Interviewer: What is the target, and where does the binder sit?

Designer: It is a bacterial TRASH domain-containing protein. The site spans cysteine-rich loops, neighboring helices and a loop near the C-terminus. All structures and outcomes here are computed predictions, with no experiment to confirm them.

Interviewer: The target sequence is: MKTIICTTCGCSLVRLGISKEKASTSPYEGKDHYFCCDGCVDLFVADPEKYIKETNDLIVCPTCLAEKPRQWATNLNVGGQDVHFCRCPHCADLFQKDPDFYIKRLEGTVPNEGVLGHDGCCIAPE

The starting minibinder, 89 residues long, is: GPEPIRTDRDALRHMARLREHLYQAELQGPRPSERILREGEEYFLEIMEYAADNPRVRREFRGMLRNYEGDSDLYLEVKRRFEEEFRGQ

The predicted pose of the binder on its target:
């Protein structure tokens, strides 16, 4: 599974409703980086290694689209593929009811039309 | 509530969260859910406090409003309050 996050602030572009084609970009050391806004580009170009290091280990939960460090994620093997979730058991449960939809949305081929964008959704009660 | 803002990077991340709420609000129509309005306002207020002393954040906020113009109550209120607070800046 592939999804794009802003290299500066760590927000997933799918969560923000930003397609890869509309995202701001900047090349660095032979690789294109993607950003949610020009302010994040400006910070990145001033100190690229800092922001790459800060965002390198982020995963994106396919259910809630929250970004978490890998060490704060859980994972399930689904169809031979490791899927990383925030630690909210509701996210993993909901995913398993329709894995193809959540995978496609995370990859940007199905639009994001109303996901809760909470930080901390893993244990937040409703 | 939102995480504390200590740097321009934190502020831009909060702006991304507010932008997420603006996006969801436009999908819901002119009168978004109470949750979208409440959470959007929380991010907005944190950003405004930081923006007072941080011109990069004010500039990016103004760009966000211009590039992602909307009709929801959240967008209209955020735009009105930002322009009142930082008129001419």
């Amino acid at each position: 599974m592939k999804t794009i996050i802003c290299t500066t602030c760590g927000c997933s572009l799918v969560r923000l409703g930003i397609s890869k084609e509309k995202a701001s970009t900047s090349p660095y050391e032979g690789k294109d980086h993607y950003f949610c806004c020009d302010g994040c580009v400006d910070l990145f170009v001033a100190d690229p290694e800092k922001y790459i290091k800060e965002t390198n280990d982020l995963i994106v939960c396919p259910t809630c689209l929250a970004e978490k460090p890998r060490q704060w994620a859980t994972n399930l093997n689904v169809g031979g593929q490791d899927v990383h979730f925030c630690r909210c058991p509701h996210c993993a449960d909901l995913f398993q009811k329709d894995p193809d939809f959540y995978i496609k949305r995370l990859e940007g081929t199905v639009p994001n039309e109303g996901v809760l964008g909470h930080d901390g959704c893993c244990i937040a009660p409703e | 509530g939102p995480e504390p803002i200590r740097t321009d990077r934190d502020a831009l991340r909060h702006m991304a969260r507010l932008r997420e709420h603006l996006y969801q609000a436009e999908l819901q129509g002119p009168r978004p859910s109470e949750r979208i309005l409440r959470e959007g306002e929380e991010y907005f207020l944190e950003i405004m406090e930081y923006a007072a002393d941080n011109p990069r954040v004010r500039r990016e906020f103004r760009g966000m409003l211009r590039n992602y113009e909307g009709d929801s109550d959240l967008y209209l209120e955020v735009k009105r309050r930002f322009e009142e607070e930082f008129r001419g800046q």

Each mutant is compared with the template, the best design so far. Binder L27, in helix 1, rests against target E113. Is L27E neutral for binding?

Designer: No, it is predicted to be very detrimental. No reliable pose emerges, probably because a nonpolar contact is lost.

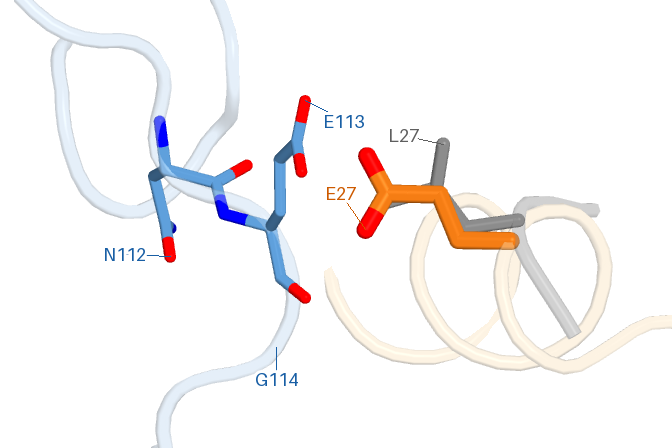
L27E overlaid on the template's pose, with the old side chain gray, the new one orange and target N112, E113 and G114 blue. Here and below, any dashes link polar atoms that lie close in one sampled model; a bond that most other predictions lack is treated as absent in the text.

Interviewer: Binder G40, in helix 2, makes no lasting target contact. How would G40A change engagement?

Designer: It weakens predicted engagement. Alanine makes no contact either, but binder R9 loses its hydrogen bond to the target's C9 backbone, and binder R17 its salt bridge to target D119. The added methyl may disturb helix packing.

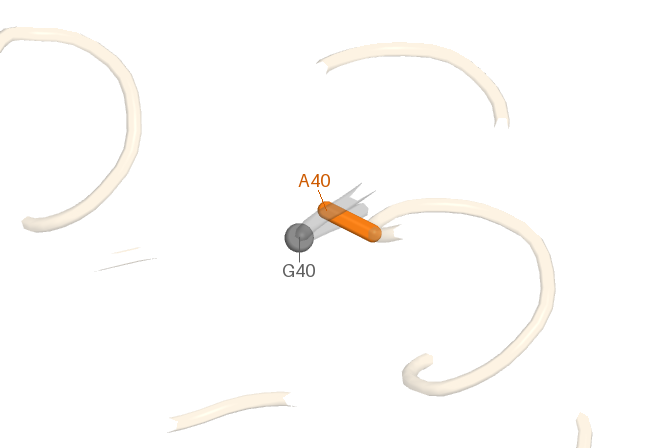
G40A, with no target residue close enough to draw.

Interviewer: Binder A16, in helix 1, nestles against target C11 and L16. Is A16L tolerated without loss of affinity?

Designer: No, predicted affinity falls sharply, and the binder's placement becomes uncertain. Leucine is probably too bulky for this spot.

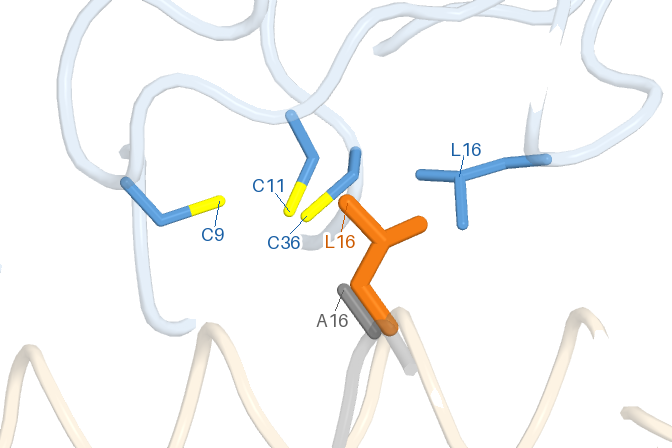
A16L overlaid on the template's pose, near target C9, C11, L16 and C36.

Interviewer: Does A16P, replacing that same alanine, outperform the template?

Designer: No, it is predicted to bind far worse, again without a dependable pose. Proline lacks the backbone NH that a helix needs, so it may distort helix 1.

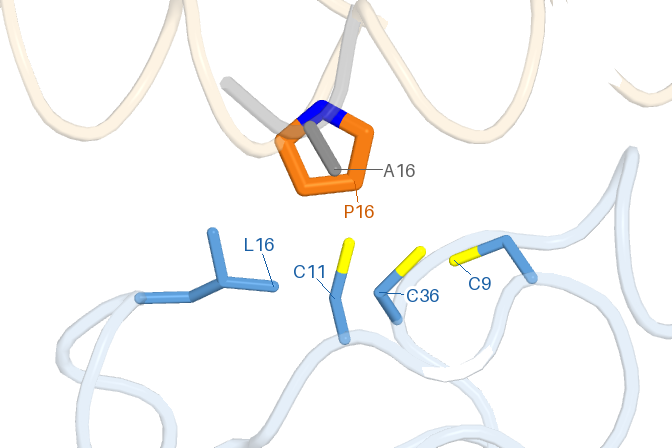
A16P overlaid on the template's pose, near target C9, C11, L16 and C36.

Interviewer: Binder loop residues T7 and P32 have no consistent target contacts. Is T7S with P32V neutral?

Designer: No, the pair is predicted to be detrimental. Neither new residue engages the target, so the contacts don't explain it.

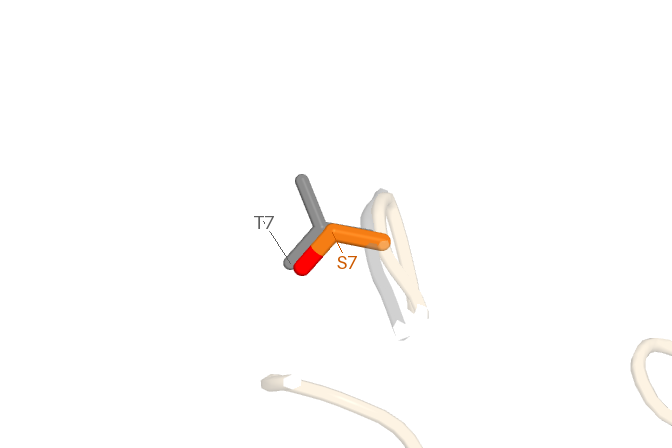
T7S, with no target residue close enough to draw.

Interviewer: In helix 1, binder D8 touches target L43, while R9 lies against target T8, C9 and Y51 and hydrogen-bonds to the T8 and C9 backbones. How would D8E with R9F change engagement?

Designer: Modelled engagement weakens greatly, leaving no trustworthy pose. Phenylalanine cannot make arginine's hydrogen bonds, a plausible cause, though D8E may contribute.

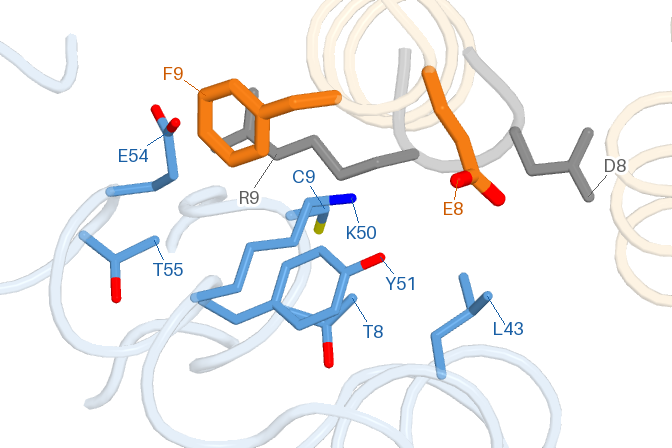
D8E and R9F, near target T8, C9, L43, Y51 and E54.

Interviewer: Binder Y43, in helix 2, only grazes target D119. Is Y43N tolerated?

Designer: No, predicted affinity drops. Asparagine makes no steady contact. Binder R19 gains a hydrogen bond to the target's L16 backbone, but binder R9, R17 and E39 lose polar links to target C9, D119 and H118, respectively. The ring may help brace the binder's helices.

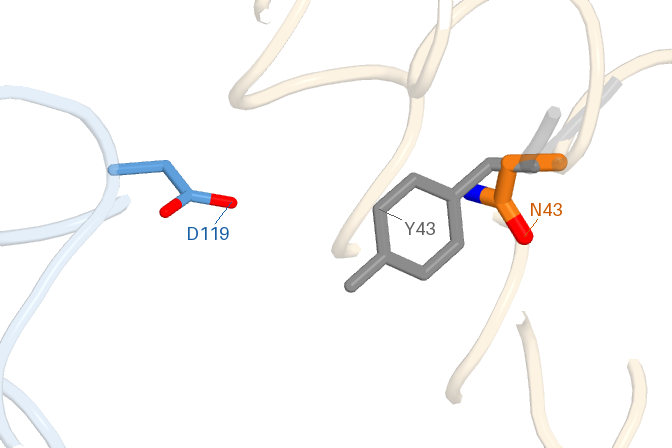
Y43N, near target D119.

Interviewer: Binder R13, in helix 1, touches target C9 and C11, hydrogen-bonds to the C9 backbone and forms salt bridges with E67 and D119. Does R13N outperform the template?

Designer: No, its predicted binding is far poorer, with no settled pose. Short, neutral asparagine presumably cannot reach the cysteine loop and both acidic residues.

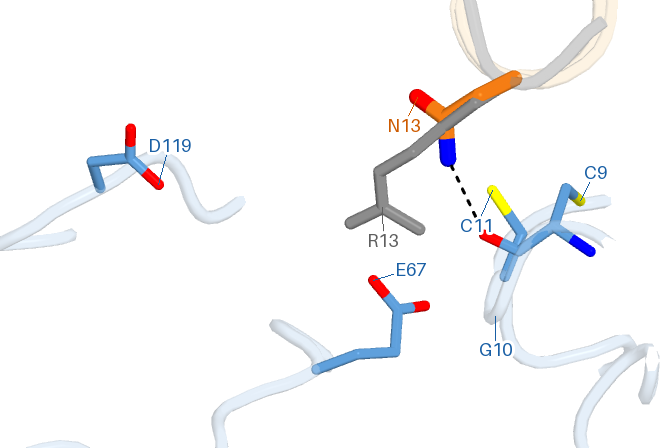
R13N, near target C9, C11, E67 and D119.

Interviewer: Binder L12, in helix 1, sits against target G39, C40 and L43. Is L12D neutral?

Designer: No, it is expected to be severely detrimental. The binder has no convincing placement, probably because burying a charge against this nonpolar patch is costly.

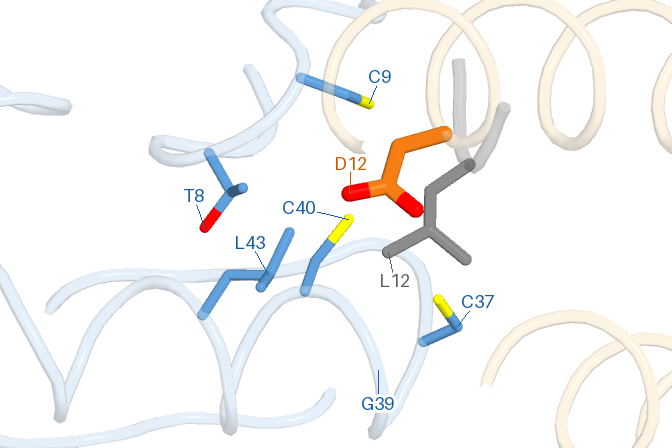
L12D overlaid on the template's pose, near target G39, C40 and L43.

Interviewer: In helix 1, binder E20 lies against target R15 in a salt bridge, while binder L22 has no regular target partner. How would E20Q with L22F change engagement?

Designer: Predicted engagement is much weaker. Q20 still touches R15 and hydrogen-bonds to it, but the pose shifts and binder R9 loses its bond to target C9. Losing the charge pair may matter, though the bulkier F22 could too.

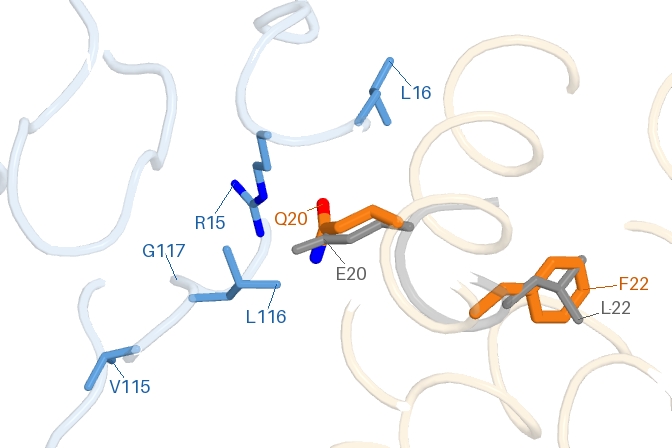
E20Q and L22F, near target R15, L16, V115 and L116.

Interviewer: Binder Q24, in helix 1, touches target G114 and hydrogen-bonds to its backbone. Binder R35, in helix 2, touches target L116 and hydrogen-bonds to H118. Is Q24S with R35H tolerated?

Designer: No, computed affinity falls. S24 touches G114 and L116, and H35 touches H118, but both hydrogen bonds disappear, as does binder R9's bond to target C9. The shorter side chains may lack the reach.

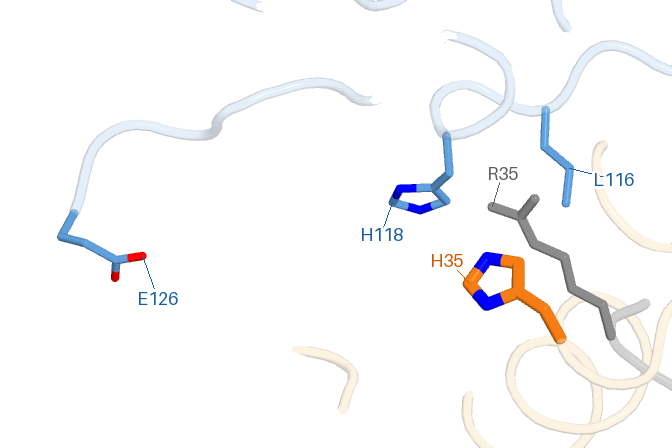
R35H, near target L116, H118 and E126.

Interviewer: At those same positions, does Q24M with R35K outperform the template?

Designer: No, it is predicted to underperform. M24 meets target L116 and K35 meets H118, without hydrogen bonds. Binder R17 and E39 also lose their polar links to target D119 and H118. Packing alone seems a poor replacement for hydrogen bonding to this loop.

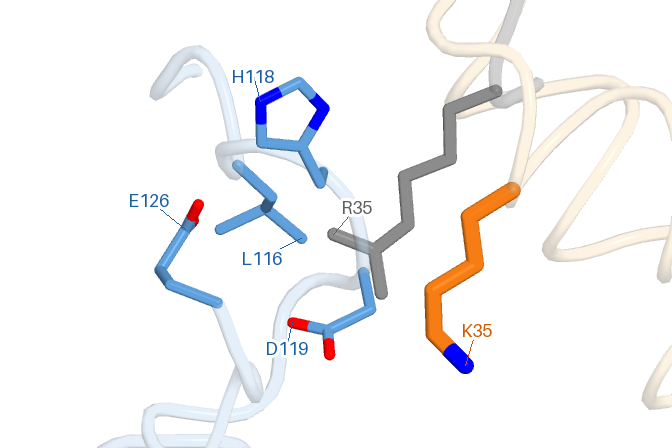
R35K, near target L116, H118, D119 and E126.

Interviewer: Binder Q28, a helical turn beyond Q24 and its bond to target G114, has no stable target contact. Is Q24E with Q28R neutral?

Designer: No, it is predicted to be beneficial, and this mutant becomes the template. E24 touches target G114 and L116 and hydrogen-bonds to the V115 and L116 backbones, while R28 bonds to the L116 backbone. Carboxylates suit backbone NH groups and arginine suits carbonyls, which may outweigh losing the links from binder R17 and E39 to target D119 and H118. Neither substitution can be credited alone.

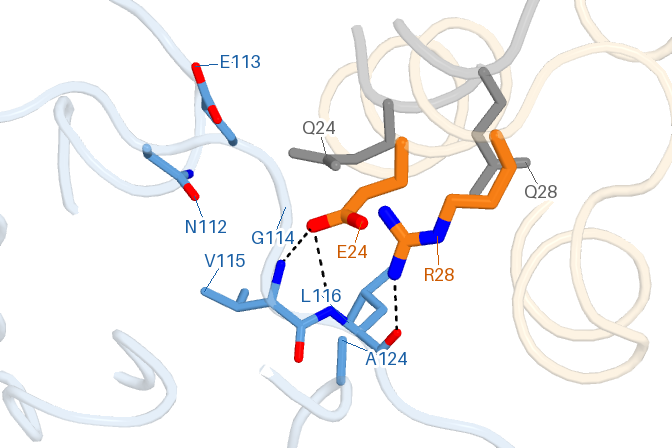
Q24E and Q28R, near target G114, V115 and L116.

Interviewer: Back at binder L27, which leans on target E113, how would L27Q change engagement?

Designer: It greatly weakens modelled engagement, and no reliable pose remains. Since neutral glutamine fares like glutamate, charge repulsion cannot be the whole explanation. Leucine's nonpolar surface probably matters.

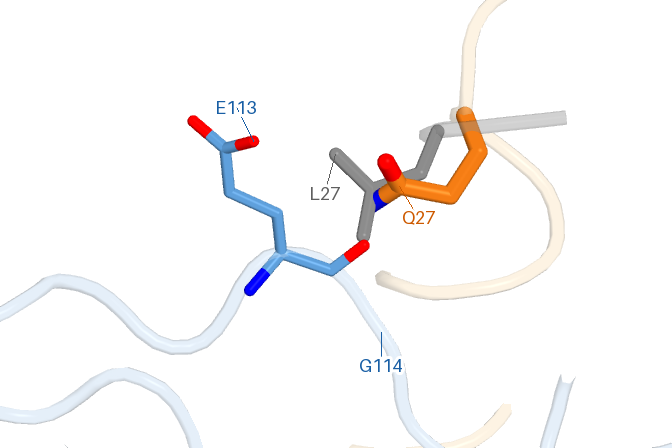
L27Q overlaid on the template's pose, near target E113 and G114.

Interviewer: Binder E60, in helix 3, touches target G39 and hydrogen-bonds to its backbone, close to the likewise negative D42. Is E60W tolerated?

Designer: Yes, and predicted affinity even improves, so it joins the template. W60 lies against target G39 and L43 and hydrogen-bonds to D42, and binder D8 regains contact with L43. Tryptophan probably relieves repulsion while covering nonpolar surface and offering its ring NH to the acid.

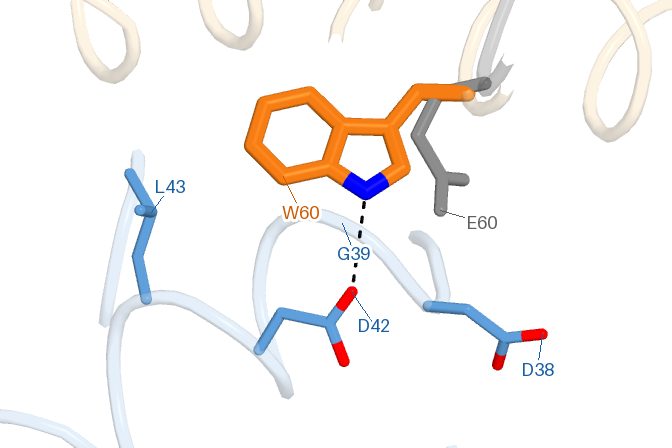
E60W, near target D38, G39, D42 and L43.

Interviewer: Binder R19, in helix 1, touches target I18 and hydrogen-bonds to the C36 backbone. Binder I36, in helix 2, touches target L116. Does R19P with I36K outperform the template?

Designer: No, it is predicted to bind far worse, in a different pose. P19 touches target L16, and K36 just brushes target I123. Proline may bend the helix while lysine gives up a nonpolar contact, but their effects cannot be separated.

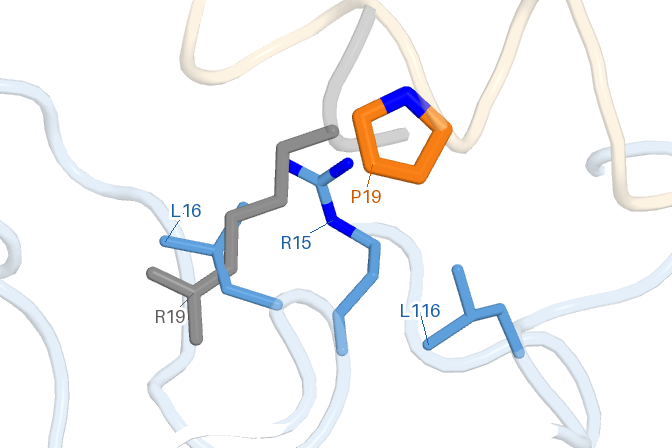
R19P, with the old binder overlaid on the new pose, near target R15, L16 and L116.

Interviewer: In helix 1, binder A16 contacts target C11 and L16, and binder H21 now contacts target L116. Is A16I with H21M neutral?

Designer: No, it is predicted to be detrimental. I16 meets target C9, L16 and C36 in a shifted pose, and M21 loses contact. Binder R9 replaces D8 against target L43, loses its bond to target T8 and nears the positive K50. Binder R19 gains a bond to the target's L16 backbone, and binder R17 moves away from target R15. Isoleucine's bulk may force the shift, though H21M could share responsibility.

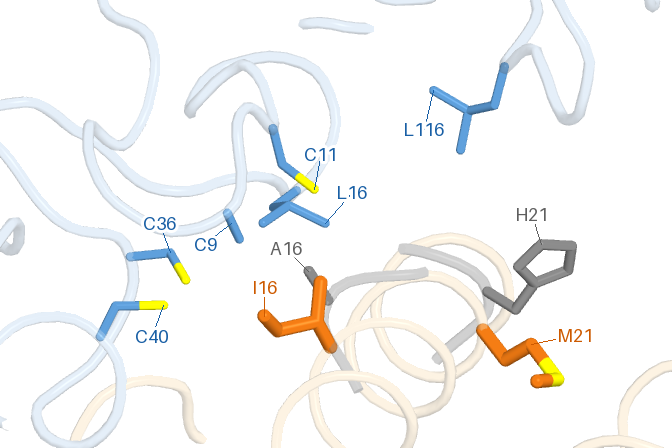
A16I and H21M, near target C9, C11, L16, C36 and L116.

Interviewer: Which design is best overall?

Designer: The one carrying Q24E, Q28R and E60W, predicted to bind far better than the start. Its sequence is: GPEPIRTDRDALRHMARLREHLYEAELRGPRPSERILREGEEYFLEIMEYAADNPRVRRWFRGMLRNYEGDSDLYLEVKRRFEEEFRGQ

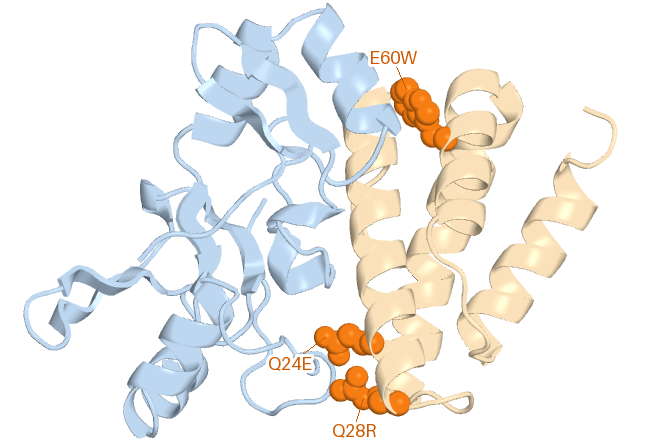
The final complex, with the target pale blue, the binder pale orange and the Q24E, Q28R and E60W side chains as orange spheres.

Interviewer: What does this target want from a binder?

Designer: The predictions favor an interface carried by helix 1, with small A16 against target C11 and L16, nonpolar L12 against C40 and L43, and nonpolar L27 against E113. They also favor keeping binder R13, although it is not among the final contacts. Paired substitutions suggest keeping binder R9 and R19 for backbone hydrogen bonds, and acidic E20 opposite target R15.

Toward the edges, they favor binder E24 and R28 together bonding to the backbone around target L116, with binder H21, R35 and I36 against that leucine, and aromatic W60 beside target D42 and L43. They disfavor bulk at binder position 16, proline in helix 1, charge at 12 and polar residues at 27. Even binder G40 and Y43, with little or no target contact, appear best left alone.